Designing an antibody Fv against a DUF3850 domain-containing protein

The target was a DUF3850 domain-containing protein: MKTHKIKLLLNFCDDVLSGDKRFEIRENDRGYQKGDRVVFQPYEPSDPFVKHPITDKVYEITYVLNGWGLKNGYVVFGIKEVKNDL

The starting Fv, numbered sequentially along each chain, was: VH: EVQLVQSGAEVKKPGASVKVSCKASGYYFLLYAMHWVRQAPGQGLEWIGGIYILYGEPFYRRKFQGRVTMTADTSTSTVYMELSSLRSEDTAVYYCARESQTGYSFSYWGQGTLVTVSS VL: DVQVTQSPSSLSASVGDRVTITCRSSESVPEDERDMVFSWYLHKPGKAPQLLIYEVSNRYSGVPDRFSGSGSGTDFTLTISSLQPEDFATYYCQQLYKNTRTFGQGTKVEIK

A model of the two together, with the target as the first chain:
């Protein structure tokens, strides 16, 4: 099990935190696998260190899809919030 | 495979403008900012600024504010950097560079475009 | 603006040597805030720069394990544990502080 820290553009943070956005499309530079953890780093270009409550949440990768018309090297993965946070 | 292909070398006179292009392929163009970095002869690297493609929103190092314009054309996956009021000290190799997945660094670079400013 | 001072400006070394390059920022990062990160690049004449280390200590994909990064506060270090023939190049650190990217002036690593 790995924990991946990845940026999340600020305008998506509310939708992920609410549970409306339950997937990510990412370059598979880190070998994302079902059961891995994700911690999001809120980001925007004018303030790369911007704060958002999502930093207090841990997510689990629930499904990983490659191929299916995606560009080479990319995956889509599903996420769910881990309720008993570290 | 990620590729960033830049336009060819330019020779300009002081006071003119130059517009350099950077055509991206091999990744989802909207997901990443594109940055511009230059290297004058015998000098180190200097960050100029960047543009968030999704928003079309540029951000510039203060030194270049007012002289630089960065734009993107999503239909051709191409970023442009225009530098105006050129001086001899603007002679440099100009690179486009795609941000890393964290946005903190530059993971892919174009081949560079030599811009020469001389009278 | 934040100053980033890289040292040494140049060095001569032999294949197999351990090489250490340091960058110093004029601003420090408070312990519980993350307003600053460092990256390291290799640059050869006629080539584009290549990312080596991101977020202080993480090797970029495909970078050999002889390259390592470390540091905190104002001092950040790139170490090459055993210099190889392909490692003779100029090395740059790059700081991100707030929204500004600043490169060190570079360290040229030459064959002794």
């Amino acid at each position: 099990m790995k924990t991946h820290k990845i940026k999340l553009l600020l305008n998506f943070c509310d939708d992920v935190l609410s549970g409306d956005k339950r997937f990510e499309i990412r370059e598979n530079d880190r070998g994302y696998q079902k059961g891995d953890r994700v911690v999001f780093q809120p980001y925007e270009p004018s303030d790369p260190f911007v704060k958002h409550p999502i930093t207090d949440k841990v997510y689990e990768i629930t499904y990983v899809l490659n191929g299916w018309g995606l560009k080479n090297g990319y995956v889509v993965f599903g996420i769910k919030e881990v309720k008993n946070d570290l | 495979e990620v590729q960033l292909v830049q336009s060819g070398a330019e020779v300009k006179k002081p006071g003119a403008s130059v517009k350099v292009s950077c055509k991206a392929s091999g990744y989802y163009f909207l997901l990443y900012a594109m940055h511009w970095v230059r290297q004058a002869p015998g000098q180190g690297l200097e960050w100029i600024g960047g543009i968030y493609i999704l928003y079309g929103e540029p951000f510039y190092r203060r030194k270049f504010q007012g002289r630089v314009t960065m734009t993107a054309d999503t239909s051709t996956s191409t970023v442009y950097m225009e530098l105006s009021s050129l001086r001899s000290e603007d002679t440099a190799v100009y690179y486009c560079a795609r941000e890393s997945q964290t946005g903190y660094s530059f993971s892919y670079w174009g081949q560079g475009t030599l811009v020469t400013v001389s009278s | 603006d934040v100053q980033v001072t890289q040292s040494p400006s140049s060095l001569s070394a032999s294949v197999g040597d351990r090489v250490t390059i340091t960058c110093r920022s004029s601003e420090s990062v408070p312990e519980d805030e993350r307003d600053m990160v460092f990256s390291w690049y290799l640059h050869k004449p006629g080539k584009a720069p290549q990312l080596l280390i991101y977020e202080v200590s993480n090797r970029y994909s495909g970078v050999p394990d002889r390259f390592s990064g470390s540091g905190s506060g104002t001092d950040f270090t790139l170490t090459i544990s055993s210099l190889q023939p392909e490692d003779f190049a100029t090395y740059y650190c790059q700081q991100l502080y707030k929204n500004t990217r600043t490169f060190g002036q570079g360290t040229k690593v030459e064959i002794k």

All structures and binding outcomes here were computed, and none was tested by experiment.

In the first round, heavy-chain Y28F and light-chain R34P were predicted to diminish binding sharply. The tyrosine had rested against target I25, K71 and Y74 and hydrogen-bonded to the K71 backbone, while the arginine had touched target F49. Phenylalanine lacks the hydroxyl for that bond, but no reliable complex emerged to show which replacement mattered. The starting design remained the template, the best so far and the basis for the next round.

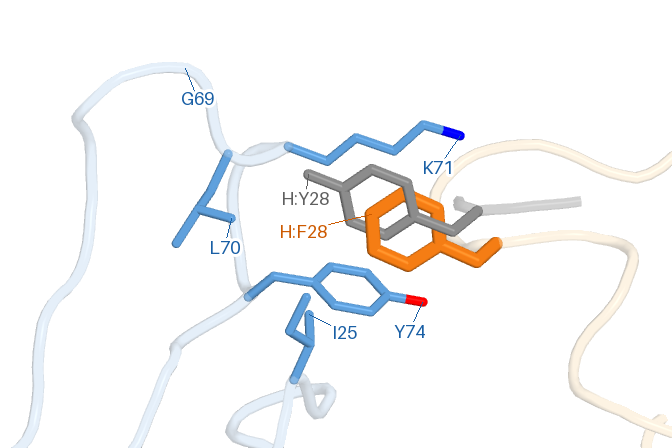
Heavy-chain Y28F near target I25, K71 and Y74, with the old side chain gray, the new one orange and target residues blue. Dashes in these pictures mark polar contacts in a single prediction; the discussion ignores those that don't recur across predictions.

Round two paired heavy-chain Y28V with heavy-chain L54W, and predicted binding fell steeply. Valine removed the ring at 28, while tryptophan added bulk where leucine had only grazed target L9 and N11. Either could have hurt, but the variant could not be placed with confidence.

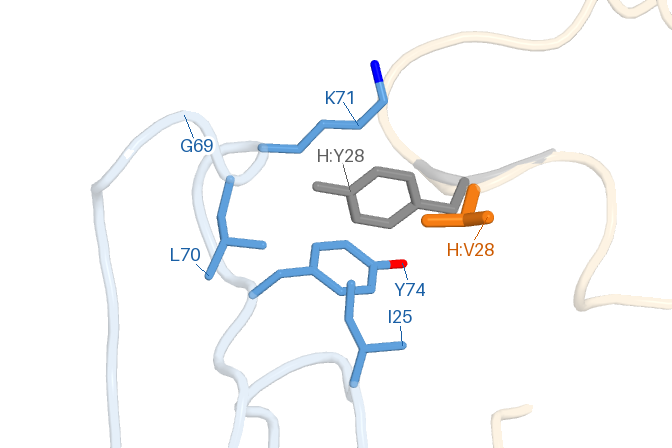
Heavy-chain Y28V, overlaid on the template's pose, near target I25, K71 and Y74.

Heavy-chain Y27Q and Q101H came next and greatly diminished predicted binding. The tyrosine had leaned on target Y74, and the glutamine had hydrogen-bonded to target D29 and the E27 backbone. Those contacts may have been disrupted, though the new structure was too uncertain to tell.

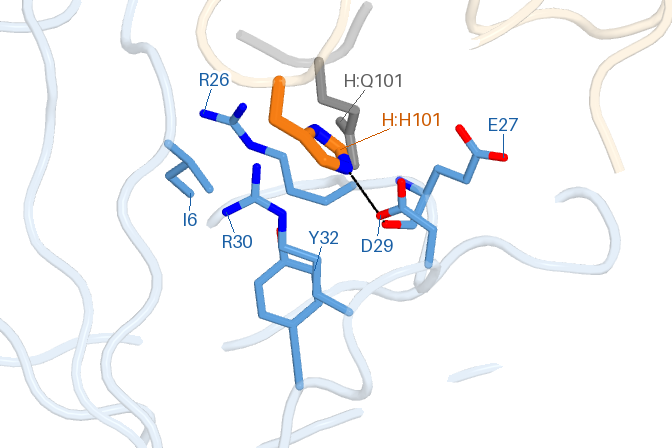
Heavy-chain Q101H beside target R26, E27, D29 and R30.

In round four, heavy-chain Q101D and light-chain D35T were predicted to boost binding strongly. The new aspartate, in CDR-H3, gave up contact with target D29 but gained a salt bridge and a backbone hydrogen bond to target R26. Nearby, heavy-chain S100 and T102 formed backbone hydrogen bonds to target K7. Light-chain 35 only brushed target F49 before and after, so an acid meeting an arginine seemed the likelier explanation, although neither replacement was tested alone. Both entered the template.

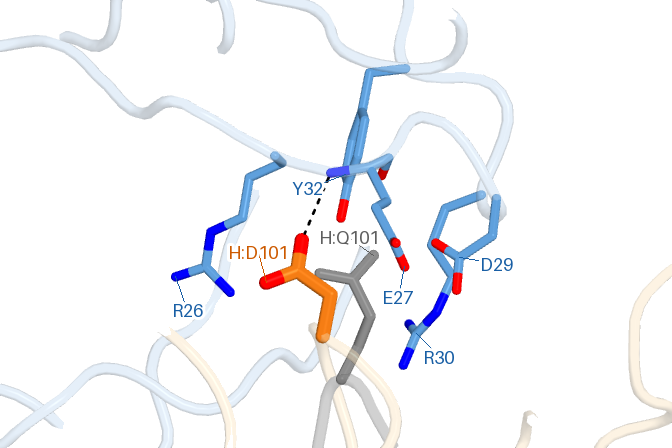
Heavy-chain Q101D among target R26, E27, D29 and R30.

Round five brought heavy-chain Y104F and Y108K, and a boost in predicted binding. Tyrosine 104 had lain against target Y43 and P48; phenylalanine kept both and also reached K7 and F49, suggesting that this largely nonpolar patch suited a ring without a hydroxyl. Position 108 went from grazing target E27 to having no lasting contact. Both replacements were carried forward.

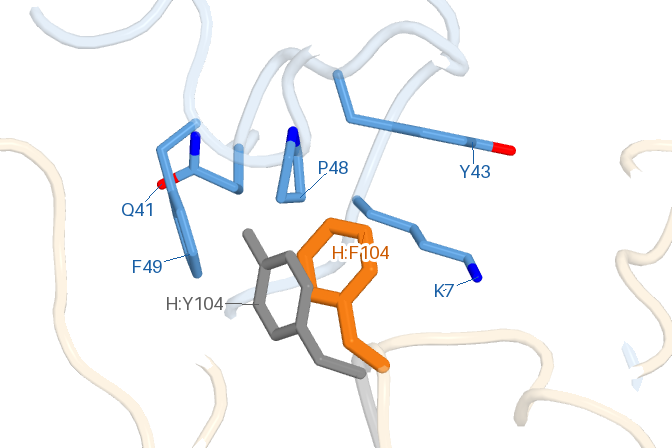
Heavy-chain Y104F with target K7, Y43, P48 and F49.

Heavy-chain R98Y with light-chain N99W, in round six, was predicted to diminish binding. The arginine's salt bridge to target E27 became a hydrogen bond from tyrosine. In CDR-L3, tryptophan lost the asparagine's bond to the target P45 backbone and merely skimmed S46 and P48. Either loss could have contributed, and the template stayed.

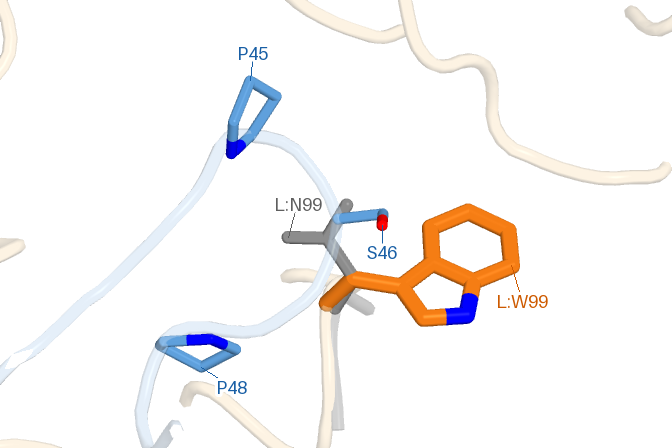
Light-chain N99W beside target P45, S46 and P48.

Round seven combined heavy-chain F104Y with light-chain T35E, which diminished predicted binding. The restored tyrosine kept target Y43, P48 and F49 but lost K7, while the glutamate scarcely reached F49. This supported keeping phenylalanine at 104, without isolating its effect.

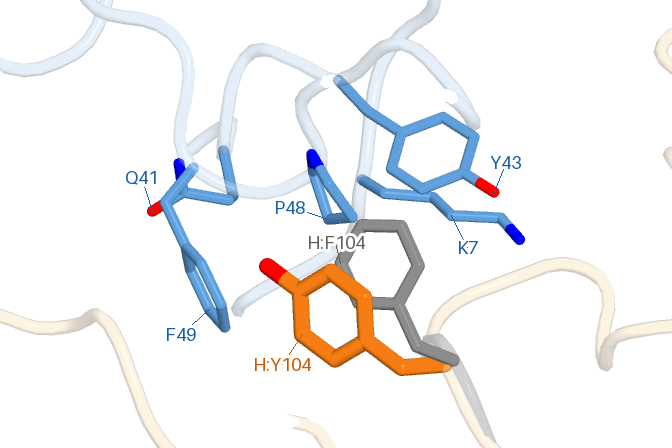
Heavy-chain F104Y with target K7, Y43, P48 and F49.

With heavy-chain Y28W and Y52F in round eight, predicted binding was essentially unchanged. Tryptophan lost the hydrogen bond to target K71 but covered I25, K71 and Y74, so its broad ring may have compensated. In CDR-H2, phenylalanine kept target P45 and traded Y43 for L9. Neither replacement was kept.

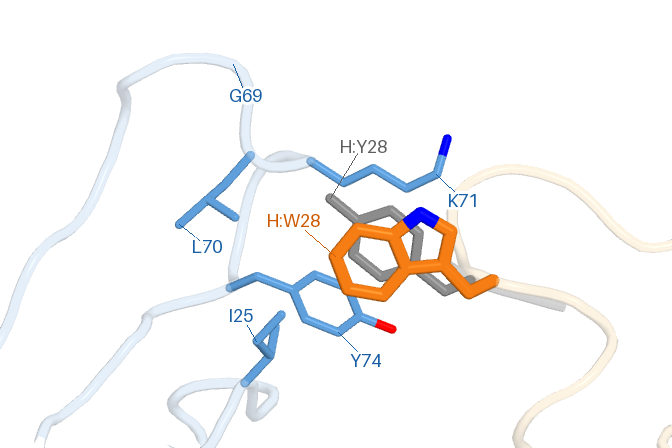
Heavy-chain Y28W near target I25, K71 and Y74.

Round nine tried heavy-chain Y28Q and light-chain K98E, and binding was predicted to diminish greatly. Glutamine held none of the tyrosine's contacts with target K71 and Y74. Light-chain 98 stayed at the fringe of target P48 and F49 with either charge, which pointed toward the lost ring as the likelier cause.

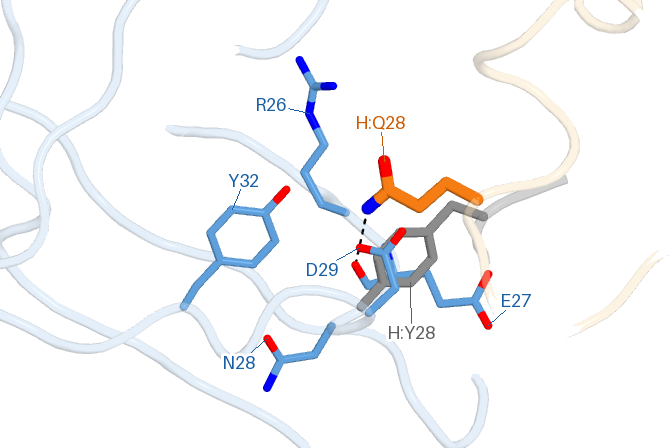
Heavy-chain Y28Q, with the template overlaid on the new pose, near target R26, E27, N28 and D29.

Heavy-chain Y28L and light-chain Y54I followed, with a large drop in predicted binding. Leucine only grazed target I25 and Y74, suggesting that hydrophobicity alone was insufficient at 28. The light-chain framework position remained in faint contact with target R30. Elsewhere, heavy-chain D101 came close to target D29, a potentially repulsive pairing.

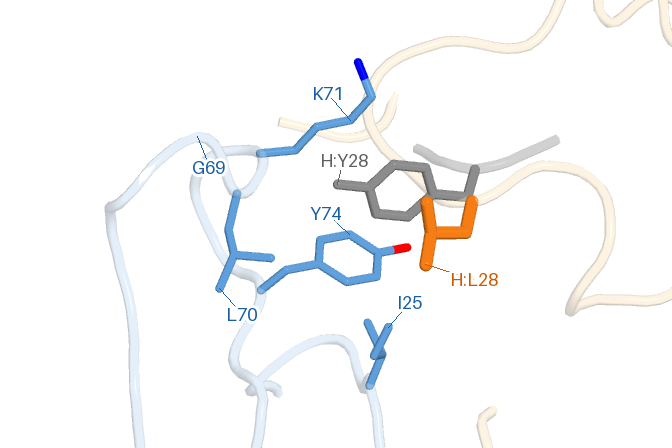
Heavy-chain Y28L near target I25, K71 and Y74.

In round eleven, heavy-chain Y28V and R98D were predicted to diminish binding severely. No dependable complex was obtained. Besides removing the ring from target K71 and Y74, the pair put an acid where arginine had bridged to target E27, plausibly turning attraction into repulsion.

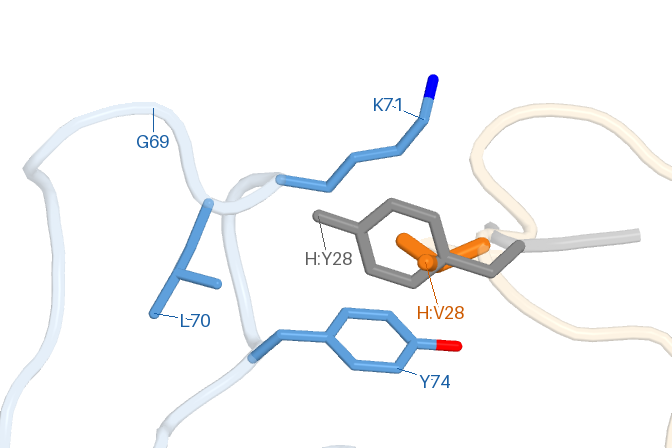
Heavy-chain Y28V beside target G69, L70, K71 and Y74.

Light-chain R34N and T35F, in round twelve, left predicted binding about level. Neither CDR-L1 position held a persistent target contact before or after, which probably explained the tolerance. The template was retained.

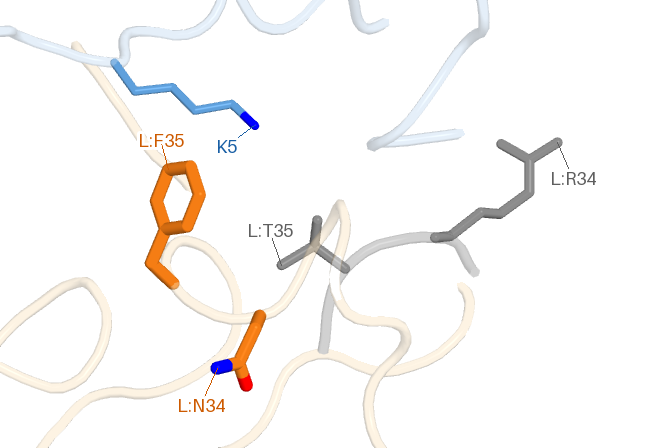
Light-chain R34N and T35F near target K5, with the template overlaid on the new pose.

Round thirteen joined light-chain T35F to light-chain N99T and made little difference to predicted binding. Position 35 again had no steady partner. Threonine touched target S46 in place of the asparagine's contacts with P45 and P48, so the hydrogen bond to P45 appeared dispensable. Neither replacement was adopted.

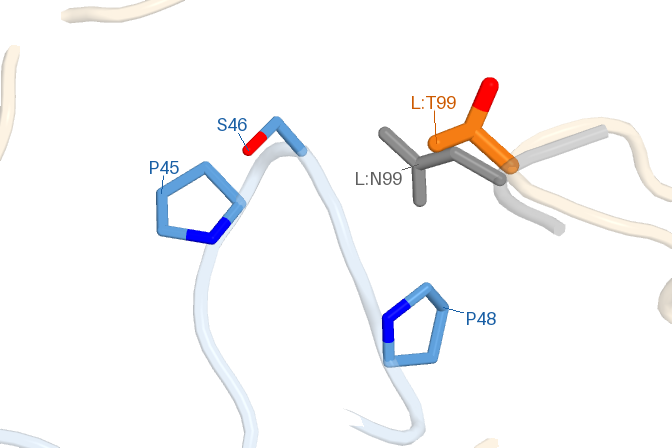
Light-chain N99T beside target P45, S46 and P48.

Heavy-chain Y28L and E99W, in round fourteen, diminished predicted binding by a wide margin. Along with the ring at 28, the pair removed a salt bridge to target K7 and put a bulky side chain in its place. The resulting pose was too uncertain for new contacts to be read.

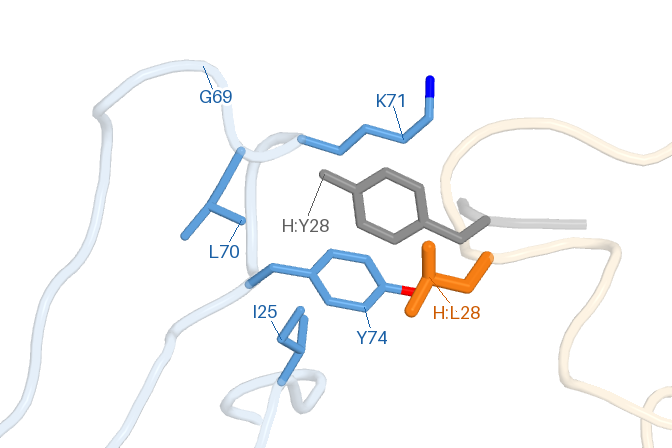
Heavy-chain Y28L, overlaid on the template's pose, near target I25, K71 and Y74.

Round fifteen introduced heavy-chain Y28I and D101M, which were predicted to diminish binding. Isoleucine still lay against target K71 and Y74, and its backbone bonded to Y74, but the hydrogen bond to K71 was gone. Methionine preserved the packing and backbone bond at target R26 without the salt bridge. The lost ring, the lost charge or both may have been responsible.

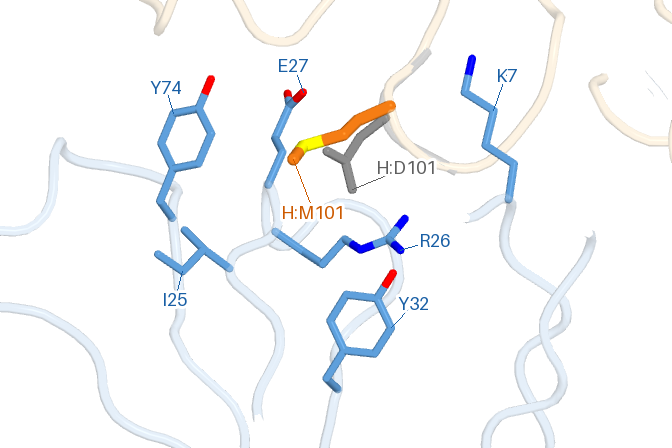
Heavy-chain D101M among target K7, I25, R26 and E27.

In round sixteen, heavy-chain T102D and G103D boosted predicted binding. Both positions kept their backbone hydrogen bonds to target K7. Aspartate 102 added salt bridges to target R26 and R30 and a hydrogen bond to target Y32, while aspartate 103 also paired with R30. These gains apparently outweighed the approach of aspartate 102 to target D29 and the loss of the bridge between heavy-chain D101 and target R26. The pair joined the template.

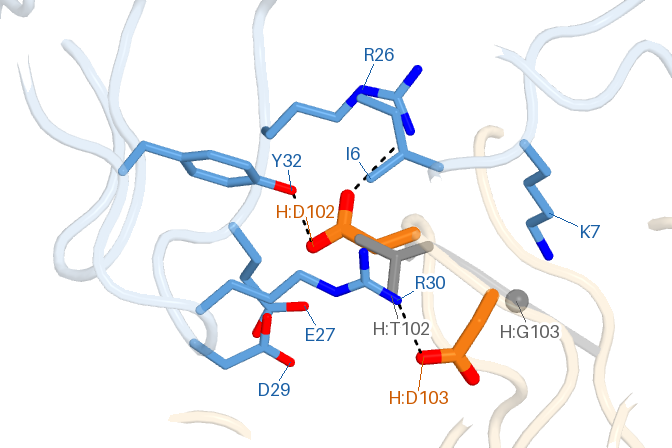
Heavy-chain T102D and G103D among target K7, R26, D29, R30 and Y32.

Light-chain R34P and L96N, in round seventeen, were predicted to diminish binding. Proline settled against target K5, which arginine had barely reached. Leucine, however, had fitted against target P48 and F49, and asparagine only brushed F49, perhaps because a polar amide suited that nonpolar surface poorly. The template stood.

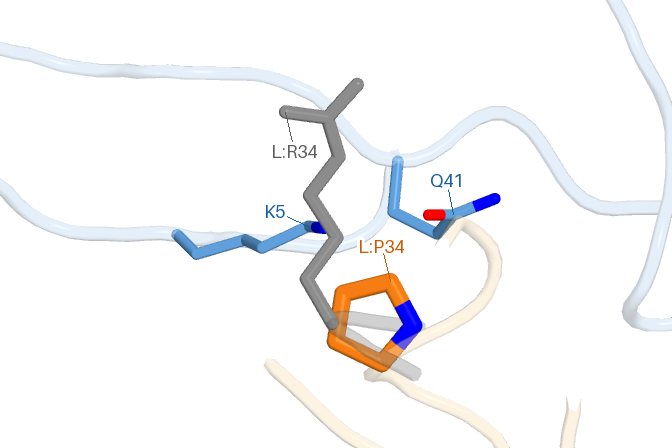
Light-chain R34P near target K5 and Q41.

The best design overall came from round sixteen and was predicted to bind far better than the start. It carried heavy-chain Q101D, T102D, G103D, Y104F and Y108K, with light-chain D35T: VH: EVQLVQSGAEVKKPGASVKVSCKASGYYFLLYAMHWVRQAPGQGLEWIGGIYILYGEPFYRRKFQGRVTMTADTSTSTVYMELSSLRSEDTAVYYCARESDDDFSFSKWGQGTLVTVSS VL: DVQVTQSPSSLSASVGDRVTITCRSSESVPEDERTMVFSWYLHKPGKAPQLLIYEVSNRYSGVPDRFSGSGSGTDFTLTISSLQPEDFATYYCQQLYKNTRTFGQGTKVEIK

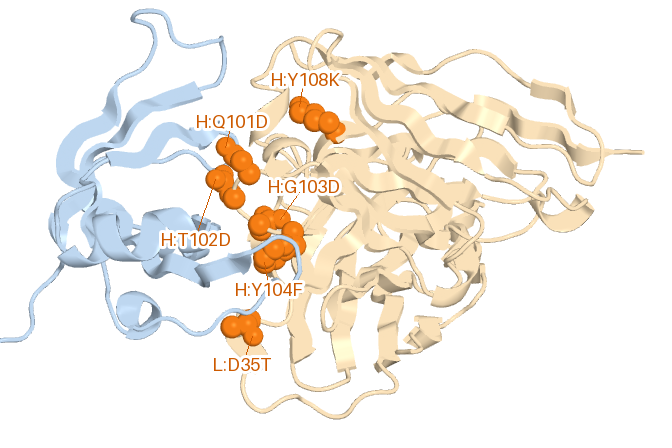
The final complex, with the target pale blue, the binder pale orange and side chains that differ from the start as orange spheres.

Because replacements came in pairs, the preferences of single positions remained inferences. The predictions favored aspartates at heavy-chain 101 to 103, facing target R26 and R30, with the loop's backbone bonded to target K7. They also favored keeping a positive side chain at heavy-chain 98 for target E27 and a negative one at heavy-chain 99 for target K7.

Around this charged center, they favored phenylalanine at heavy-chain 104 and leucine at light-chain 96 against target P48 and F49, and tyrosine or tryptophan at heavy-chain 28 against target K71 and Y74. Light-chain 34, 35 and 99 tolerated some variation. The predictions argued against removing the charges at heavy-chain 98 and 99, making light-chain 96 polar, or shrinking heavy-chain 28, where every smaller residue tried, even phenylalanine, belonged to a design with diminished predicted binding.